Our target is the bacterial ribonuclease VapC: MSASVMFLLDVNVPMYAAGREHPYKEACQSVLRAVTRTQITVAIDTEIVQEILHRYGALGRYTEASTLASDLLTLVPTVYPVTLRDVKLAIELFRQYAPQGVRSRDVIHVAVMLNNGIREIISTDKHFDIIAGIHRVDPTDLAQRL

Our starting binder is an antibody Fv, with heavy and light variable domains: VH: QVQLVQSGAEVKKPGSSVKVSCKASGGTFSSSHVSWVRQAPGQGLEWMGWILPIFGLTNYAQKFQGRVIITADESSNTAYMELNSLKSEDTAVYYCAKPRVEDDEGRNGIQRIGLAIWGQGTMVTVSS VL: DIVLTQTPLSLPVSLGDQASISCRSSQSVNPDDGGSSLHWYLQKPGQSPKLLIYKISNRDSGVPDRFSGSGSGTDFTLKISRVEAEDLGVYFCSQETSRFDLTFGAGTKLELK

Backbone model:
């Protein structure tokens, strides 16, 4: 991997790594292990924390939510805030891509990526394939190259 | 403030195994990994490995690969270190330790503060 | 594998002396890399190690200001401006070699002459 290439990490990667048995679990664990070994350079944005707290909170799994979010924040070296500039861009992206099934949280991630010059996202969500200007890398494909 | 409380001293025979526990109290294991460090009598500190329980990730120092197993039970806030095929040179005090995590206002993120939290140590004696 | 070399291994002092302990790494420490940093610990007899200095120069909470850390690249120093009796013990440097992996120097025993 080039030291200059940075990936945004989507929420499904840490969630699969921490979750029950699933075809993606081992691949997502391999991706996170590569982060701990500095084999890949990753960032997250602060929206990912809201996603974790919301999803786990809706299930009453409050301690797991806080543990997952906290450990993710310490694992990943770079954490971008979601700014007003990001939100303004996300509104435009939502208008353009939501009819094709792209969700509101996804366009926030894309806006953060575009405003910070990040072109790669590690995600199991194929909806990112629709969005111009970014490239999705599936955790399974990435894990095979590590 | 998180405190780490370890299991009591053990006397073992060569070829056996030992499993040392490390329980977090006054908090949780959340906010970073747990490391295991040992110290033979009169010797320096030797890192053995770490675990990040929520993601099921571990890594071990090369010297201990194949002999050490680090696990955790998040429901009990307890980490474990198991060392197999014990030899007399494995006689040591075994520590668990973890970083303290603080905001890194300069980087707009989180920083780890070394190994700021240590258990009291567990003496393991290997003799025939 | 990263090797930390501490010098001296034994440092006899009188109370009130200035003391200086060196730590040299086989691999450079990048202060902007969230996966690598250098720390100092003090271990007093019969006690667990205690964090003293983190990220080269930051004193941990409760550490007196007579302790200072400095350095860059591969060369790092811990200084004690005026040694007190409670400062006696073994000093270890430690380097994080990736996000969470780490190694220790062999230690420097600070002891009375």
């Amino acid at each position: 991997m080039s030291a200059s290439v940075m990936f945004l990490l989507d929420v499904n990667v840490p969630m699969y790594a921490a979750g029950r048995e699933h075809p993606y679990k081992e691949a997502c664990q391999s991706v996170l292990r590569a982060v701990t070994r500095t084999q890949i350079t990753v960032a997250i944005d602060t929206e990912i924390v809201q996603e974790i707290l919301h999803r786990y909170g809706a299930l009453g799994r409050y301690t797991e939510a806080s543990t997952l979010a906290s450990d993710l924040l310490t694992l990943v070296p770079t954490v971008y805030p979601v700014t007003l500039r990001d939100v303004k861009l996300a509104i435009e992206l939502f208008r353009q891509y939501a009819p094709q099934g792209v969700r509101s949280r996804d366009v926030i991630h894309v806006a953060v990526m575009l405003n910070n010059g990040i072109r790669e996202i590690i995600s199991t969500d194929k909806h990112f394939d629709i969005i111009a200007g970014i490239h999705r890398v599936d955790p399974t494909d990435l894990a095979q190259r590590l | 403030q998180v405190q780490l409380v370890q299991s009591g001293a053990e006397v073992k025979k060569p070829g056996s195994s030992v499993k040392v526990s490390c329980k977090a109290s006054g908090g949780t294991f959340s906010s970073s990994h747990v490391s295991w460090v040992r110290q033979a009598p009169g010797q320096g500190l030797e890192w053995m490995g770490w675990i990040l329980p929520i993601f099921g990730l571990t890594n071990y120092a090369q010297k201990f690969q194949g002999r050490v197993i680090i696990t955790a039970d998040e429901s009990s806030n307890t980490a474990y270190m198991e060392l197999n095929s014990l030899k007399s040179e494995d006689t040591a005090v075994y520590y668990c330790a973890k970083p303290r995590v603080e905001d890194d206002e300069g980087r707009n993120g989180i920083q780890r503060i070394g190994l700021a939290i240590w258990g009291q140590g567990t003496m393991v004696t290997v003799s025939s | 594998d990263i090797v930390l070399t501490q010098t001296p291994l034994s440092l006899p002092v009188s109370l009130g002396d200035q003391a200086s302990i060196s730590c040299r790494s086989s691999q450079s420490v990048n202060p902007d890399d969230g996966g690598s940093s250098l720390h100092w610990y003090l271990q007093k007899p019969g006690q667990s190690p205690k964090l003293l200095i983190y990220k080269i120069s930051n004193r941990d909470s409760g550490v007196p200001d007579r302790f200072s850390g400095s350095g860059s690249g591969t060369d790092f120093t811990l200084k004690i401006s005026r040694v007190e009796a409670e400062d006696l013990g073994v000093y270890f440097c430690s380097q994080e070699t990736s996000r969470f992996d780490l190694t220790f120097g062999a230690g420097t025993k600070l002891e009375l002459k």

The site is largely helical. One side runs from the target's Gln29 to Arg37, and the other from Glu64 to Leu75, with Pro14 and Ala18 alongside. Past Leu75, a loop and a short strand carry Pro77 through Tyr80. The surface mixes leucines and threonines with charged residues such as Asp71.

Every structure and binding outcome here comes from computation, and none has been measured. Numbering runs sequentially along each chain, without a standard antibody scheme. In each round we compare a variant with the parent, the best design up to that point.

## Round 1: Light-chain 99 and 100

We begin in CDR-L3, swapping light-chain Arg99 to Met and Phe100 to Met. According to the prediction, this variant binds far worse than the parent.

The arginine hydrogen-bonds to the target's backbone at Thr36, Thr74 and Leu75, while the phenylalanine rests against Thr36 and Leu75. Met99 keeps some packing but none of those bonds, Met100 only grazes Leu75, and the pose shifts. Either swap could be responsible, and we keep neither.

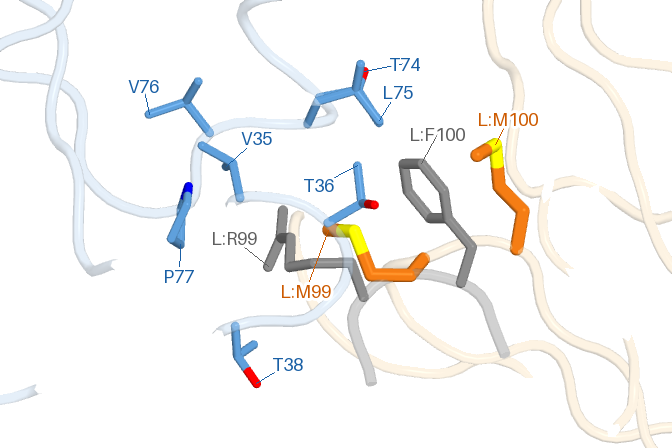
Light-chain Arg99 to Met and Phe100 to Met near target Thr36, Thr74 and Leu75, with old side chains gray, new ones orange and target residues blue. In every panel, a dashed line is a polar contact in that particular model; some don't hold up in repeat predictions, and the text doesn't count them.

## Round 2: Heavy-chain 101 and 112

In CDR-H3, we swap heavy-chain Val101 to Thr and Arg112 to Ile. The predicted consequence is stronger binding.

The local contacts hardly explain it. Thr101 touches the target's Thr74 more lightly than valine did, and position 112 skims it either way. Elsewhere, heavy-chain Ser32 gains a hydrogen bond to target Asp71, and heavy-chain Asn59 gains one to target Arg37, so the benefit may be indirect. Both swaps go forward.

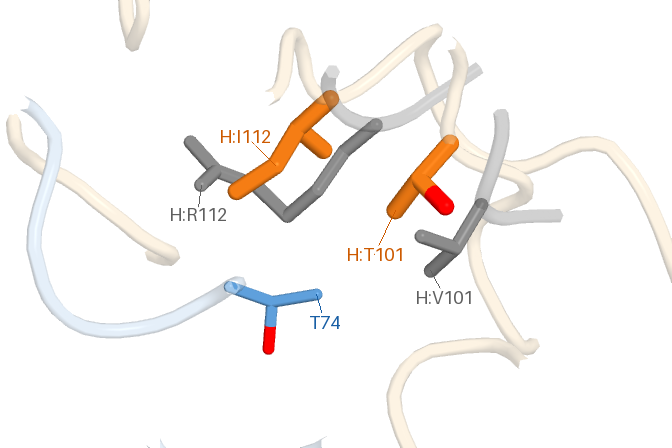
Heavy-chain Val101 to Thr and Arg112 to Ile beside target Thr74.

## Round 3: Heavy-chain 55

Now we swap heavy-chain Phe55 to Val, in CDR-H2. The valine variant is expected to bind much worse.

Look at what surrounds the ring: a mostly hydrophobic pocket formed by the target's Pro14, Ala18, Leu32, Leu68, Asp71, Leu72 and Leu75. Valine keeps the backbone hydrogen bond to target Gln29 but reaches only Ala17 and Leu32. It is probably too small to fill the space, and phenylalanine stays.

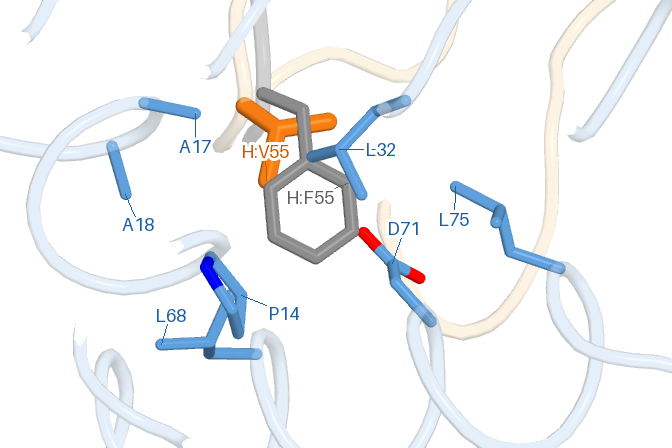
Heavy-chain Phe55 to Val among target Pro14, Ala18, Leu32, Leu68 and Leu75.

## Round 4: Heavy-chain 30 and 52

We swap heavy-chain Ser30 to Asp in CDR-H1 and Leu52 to Arg in CDR-H2. The prediction puts this variant far below the parent.

On paper, Arg52 looks attractive. Where leucine simply lay against the target's Asp71, arginine forms a salt bridge, bonds to Thr74 and touches Leu75. But heavy-chain Ser32 loses its hydrogen bonds to Asp71, so the arginine may be displacing a useful partner. Asp30, which makes little contact, also brings negative charge near an acidic surface. We drop both.

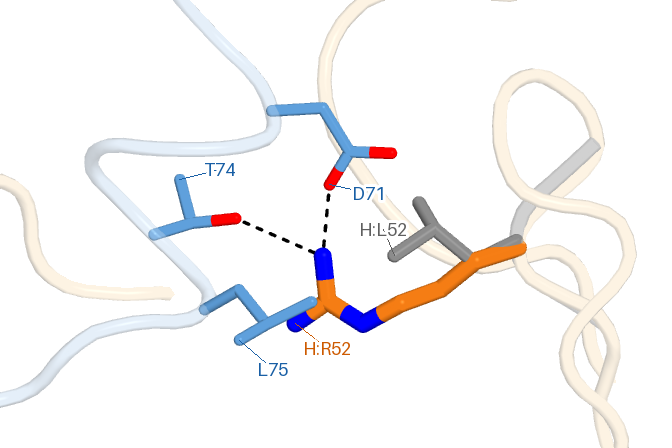
Heavy-chain Leu52 to Arg with target Asp71, Thr74 and Leu75.

## Round 5: Heavy-chain 52

Here we swap heavy-chain Leu52 to Met alone. The modelled result is improved binding.

Methionine keeps the contact with target Asp71 and extends to Thr74 and Leu75. A flexible, uncharged chain seems to suit this stretch of helix. Heavy-chain Ser31 also gains a hydrogen bond to Asp71, and heavy-chain Ile110 pairs its backbone with that of target Pro77. Met52 joins the parent.

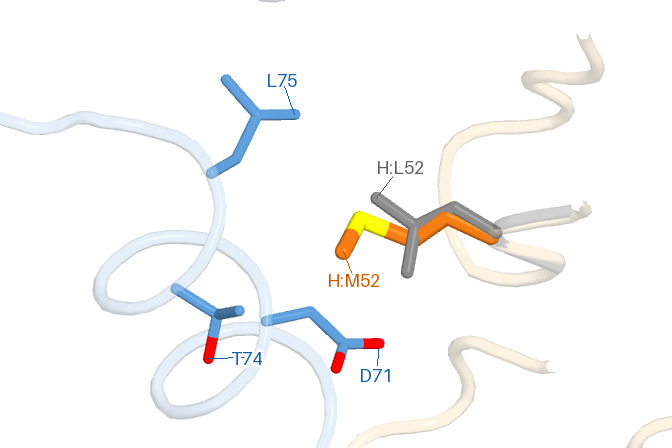
Heavy-chain Leu52 to Met alongside target Asp71, Thr74 and Leu75.

## Round 6: Heavy-chain 107

Back in CDR-H3, we swap heavy-chain Arg107 to Lys. This variant is predicted to bind about as well as the parent.

Arginine donates a hydrogen bond to the backbone of target Pro77, whereas lysine finds no lasting partner. Heavy-chain Asn108 and Ile110 also lose their backbone bonds to target Val79 and Pro77. Apparently these bonds at the rim are dispensable here. The parent is unchanged.

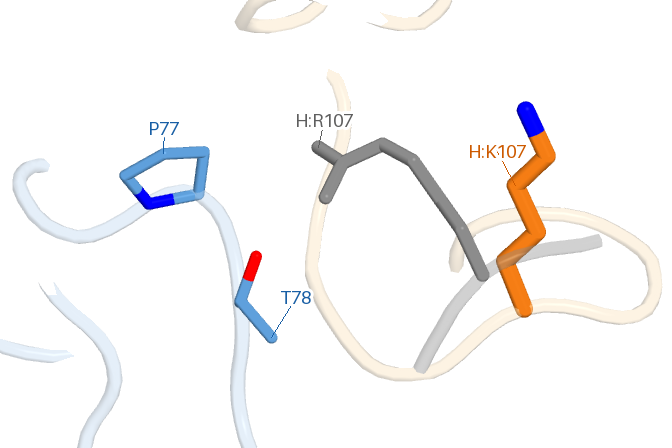
Heavy-chain Arg107 to Lys near target Pro77 and Thr78.

## Round 7: Heavy-chain 31 and light-chain 99

We swap heavy-chain Ser31 to Lys and light-chain Arg99 to Leu. According to the prediction, the pair binds far worse.

Lys31 gives up serine's hydrogen bond to target Asp71 and lies against Glu64. Leu99 retains only packing with target Thr36. The pose moves, and heavy-chain Ser32 loses its hold on Asp71. With hydrogen bonds lost on both chains, we cannot apportion the damage. Neither swap is kept.

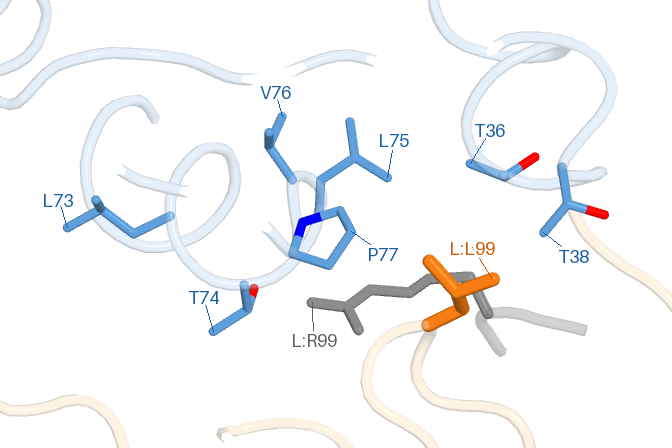
Light-chain Arg99 to Leu near target Thr36, Thr74, Leu75 and Pro77.

## Round 8: Heavy-chain 55 and 58

In CDR-H2, we swap heavy-chain Phe55 to Tyr and Thr58 to His. The predicted consequence is that binding is roughly preserved.

Tyrosine fills much the same pocket, losing target Leu75 but adding a hydrogen bond to the backbone of Leu68. His58 gives up threonine's faint contact with target Arg33. Taken with the valine result, this suggests that the pocket wants a large ring and can accommodate a hydroxyl. We stay with the parent.

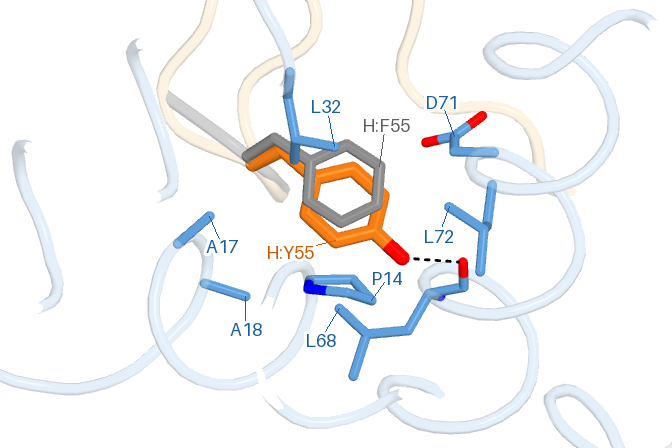
Heavy-chain Phe55 to Tyr among target Pro14, Ala18, Leu32, Leu68 and Leu72.

## Round 9: Heavy-chain 109 and light-chain 35

Two glycines change: heavy-chain Gly109 to Leu in CDR-H3, and light-chain Gly35 to Asn in CDR-L1. This variant is expected to bind better.

Leu109, like the glycine, only brushes the target near Pro77 and Thr78. Asn35 settles against target Thr38 and Pro77, where glycine had no stable contact. Heavy-chain Ile110 also reaches target Val79, and light-chain Ser98 reaches target Arg37. Broader coverage of the rim may explain the gain, though neither swap is tested alone. Both go forward.

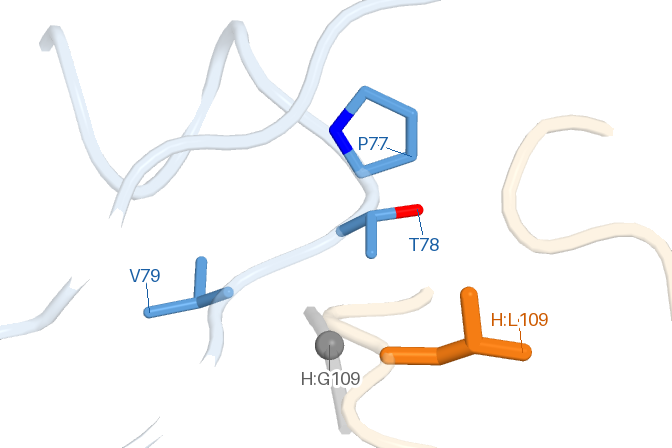
Heavy-chain Gly109 to Leu beside target Pro77, Thr78 and Val79.

## Round 10: Heavy-chain 50 and 54

We swap heavy-chain Trp50 to Phe and Ile54 to Asp, both in CDR-H2. The prediction has this variant binding far worse than the parent.

Phe50 still meets the target's Thr36. Asp54, however, abandons isoleucine's contacts with target Thr67 and Leu68 and puts a negative charge beside Asp71, which also loses its bond from heavy-chain Ser31. Repulsion and lost packing are the likely causes, although the smaller ring at 50 could contribute. We discard both.

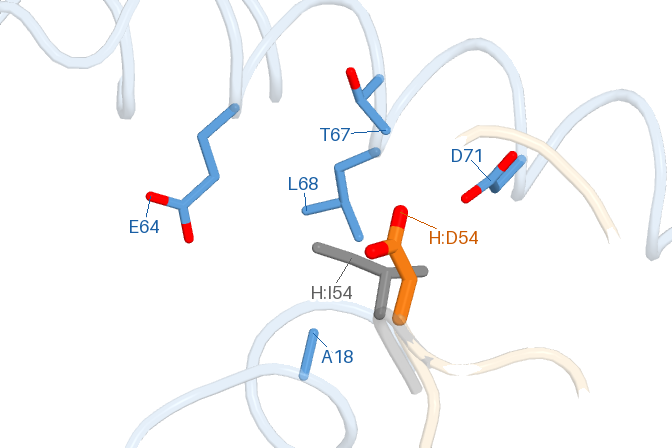
Heavy-chain Ile54 to Asp near target Thr67, Leu68 and Asp71.

## Round 11: Light-chain 99

Now we swap light-chain Arg99 to Met by itself. The computed consequence is greatly weakened binding.

Methionine touches target Pro77, but the hydrogen bonds to Thr36, Thr74 and Leu75 are gone. Those last residues end a helix, where exposed backbone carbonyls suit a positively charged donor. Methionine has much of arginine's length without that chemistry, which probably accounts for the loss. Arginine stays.

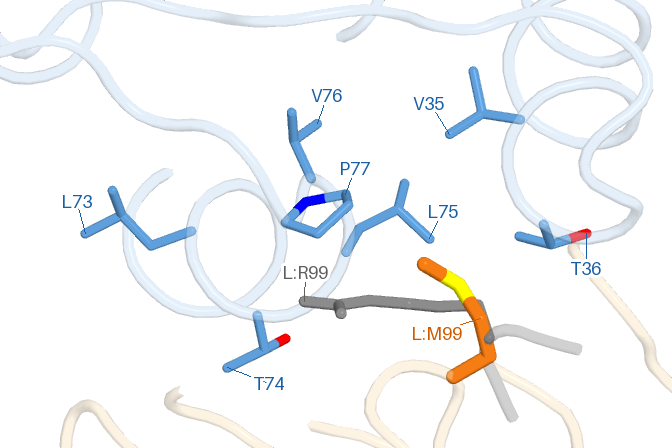
Light-chain Arg99 to Met near target Thr36, Thr74, Leu75 and Pro77.

## Round 12: Heavy-chain 31 and 112

We swap heavy-chain Ser31 to Val and return heavy-chain Ile112 to Arg. This variant is predicted to bind much worse.

Valine has no hydroxyl to offer target Asp71 and leans on Thr67 instead. Position 112 still only skims target Thr74, while heavy-chain Asn108 loses target Val79 and Tyr80. The missing serine bond is a plausible cause, but we are also undoing part of an earlier gain. The parent stands.

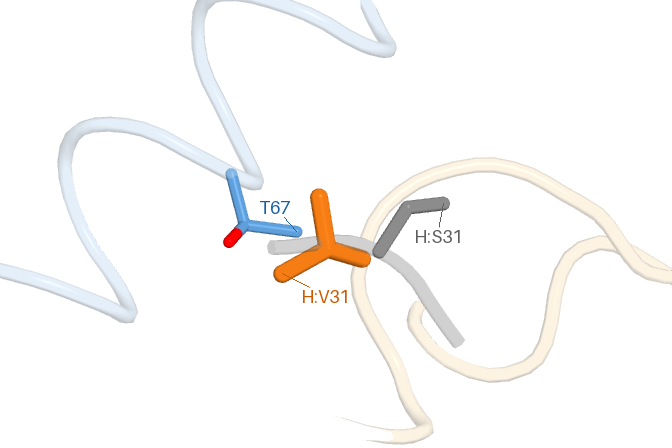
Heavy-chain Ser31 to Val beside target Thr67, with the old binder overlaid on the new pose.

## Round 13: Light-chain 99

Next we swap light-chain Arg99 to Phe. According to the prediction, binding falls far below the parent's.

The ring lies against target Val35 and Thr36 but makes none of arginine's hydrogen bonds. Aromatic bulk, like methionine's flexibility, appears unable to substitute for polar contacts with the backbone. We keep the arginine.

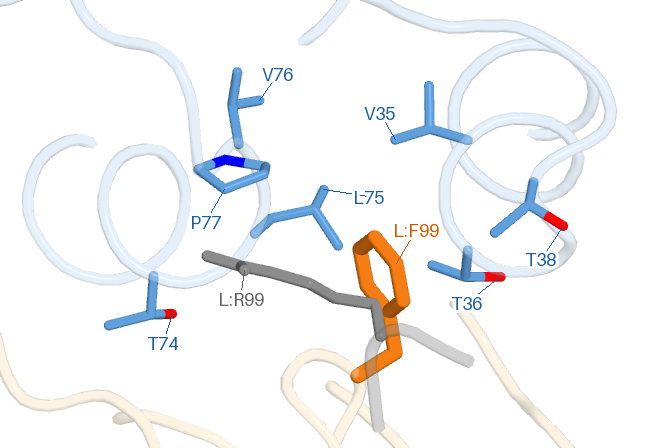
Light-chain Arg99 to Phe near target Val35, Thr36, Thr74 and Leu75.

## Round 14: Heavy-chain 30 and 109

We swap heavy-chain Ser30 to Thr and Leu109 to Gln. The modelled result is essentially unchanged binding.

Both positions are peripheral. Thr30 loses serine's glancing contacts with target Ser70 and Asp71, and Gln109 just brushes target Pro77. Position 109 therefore seems not to need a hydrophobic side chain. Neither swap is carried forward.

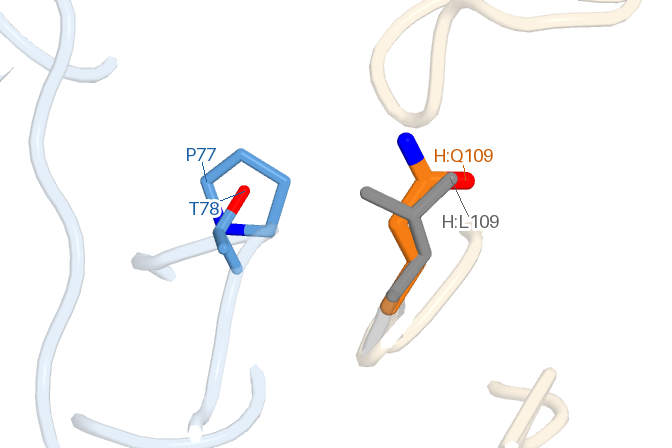
Heavy-chain Leu109 to Gln beside target Pro77 and Thr78.

## Round 15: Heavy-chain 31 and 110

We swap heavy-chain Ser31 to Thr and Ile110 to Tyr. This variant is expected to bind worse.

Threonine has a hydroxyl, yet it fails to keep serine's bond to target Asp71, and heavy-chain Ser32 loses a bond there too. Tyr110 keeps target Leu73 and picks up Ser70, but gives up Val79 and the backbone bond to Pro77. Either larger side chain may fit poorly, and we keep neither.

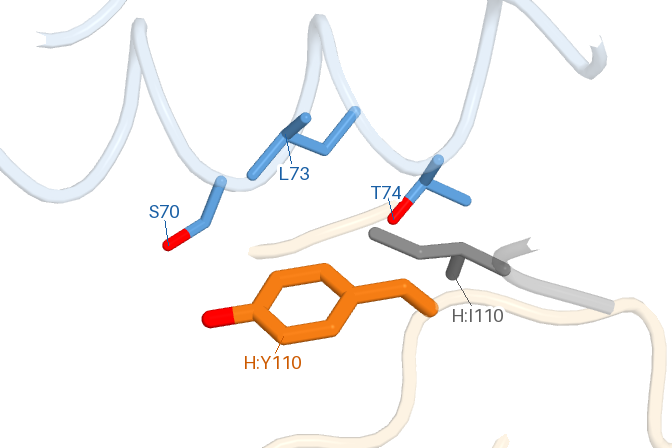
Heavy-chain Ile110 to Tyr near target Ser70, Leu73 and Thr74, with the old binder overlaid on the new pose.

## What this target wants

The best design is the one from round 9: VH: QVQLVQSGAEVKKPGSSVKVSCKASGGTFSSSHVSWVRQAPGQGLEWMGWIMPIFGLTNYAQKFQGRVIITADESSNTAYMELNSLKSEDTAVYYCAKPRTEDDEGRNLIQIIGLAIWGQGTMVTVSS VL: DIVLTQTPLSLPVSLGDQASISCRSSQSVNPDDGNSSLHWYLQKPGQSPKLLIYKISNRDSGVPDRFSGSGSGTDFTLKISRVEAEDLGVYFCSQETSRFDLTFGAGTKLELK

It carries heavy-chain Leu52 to Met, Val101 to Thr, Gly109 to Leu and Arg112 to Ile, plus light-chain Gly35 to Asn. It is predicted to bind far better than the starting antibody, and its modelled interface is a confident one.

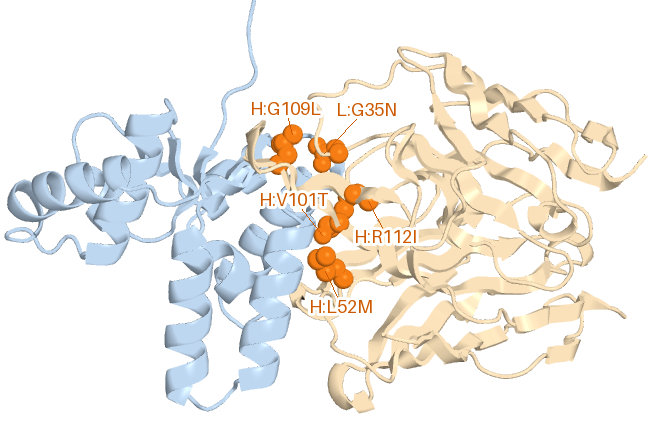
The final complex, with the target pale blue, the binder pale orange and side chains that differ from the start as orange spheres.

The predictions most clearly favor a large aromatic ring at heavy-chain 55, filling the pocket around target Leu32 and Leu68, and arginine at light-chain 99, bonding to the target's backbone at the helix ends. At heavy-chain 52, they favor methionine stretching across target Asp71, Thr74 and Leu75.

With less certainty, because these swaps come in pairs, they favor a small hydrogen-bonding serine at heavy-chain 31, working with heavy-chain Ser32 at target Asp71. The same caution applies to isoleucine at heavy-chain 54 and 110, and to asparagine at light-chain 35. Heavy-chain 107 and 109 look more forgiving.

The predictions argue against shrinking the ring at heavy-chain 55 or making light-chain 99 hydrophobic. They also warn against adding charge around target Asp71, where even a variant with a new salt bridge fares poorly.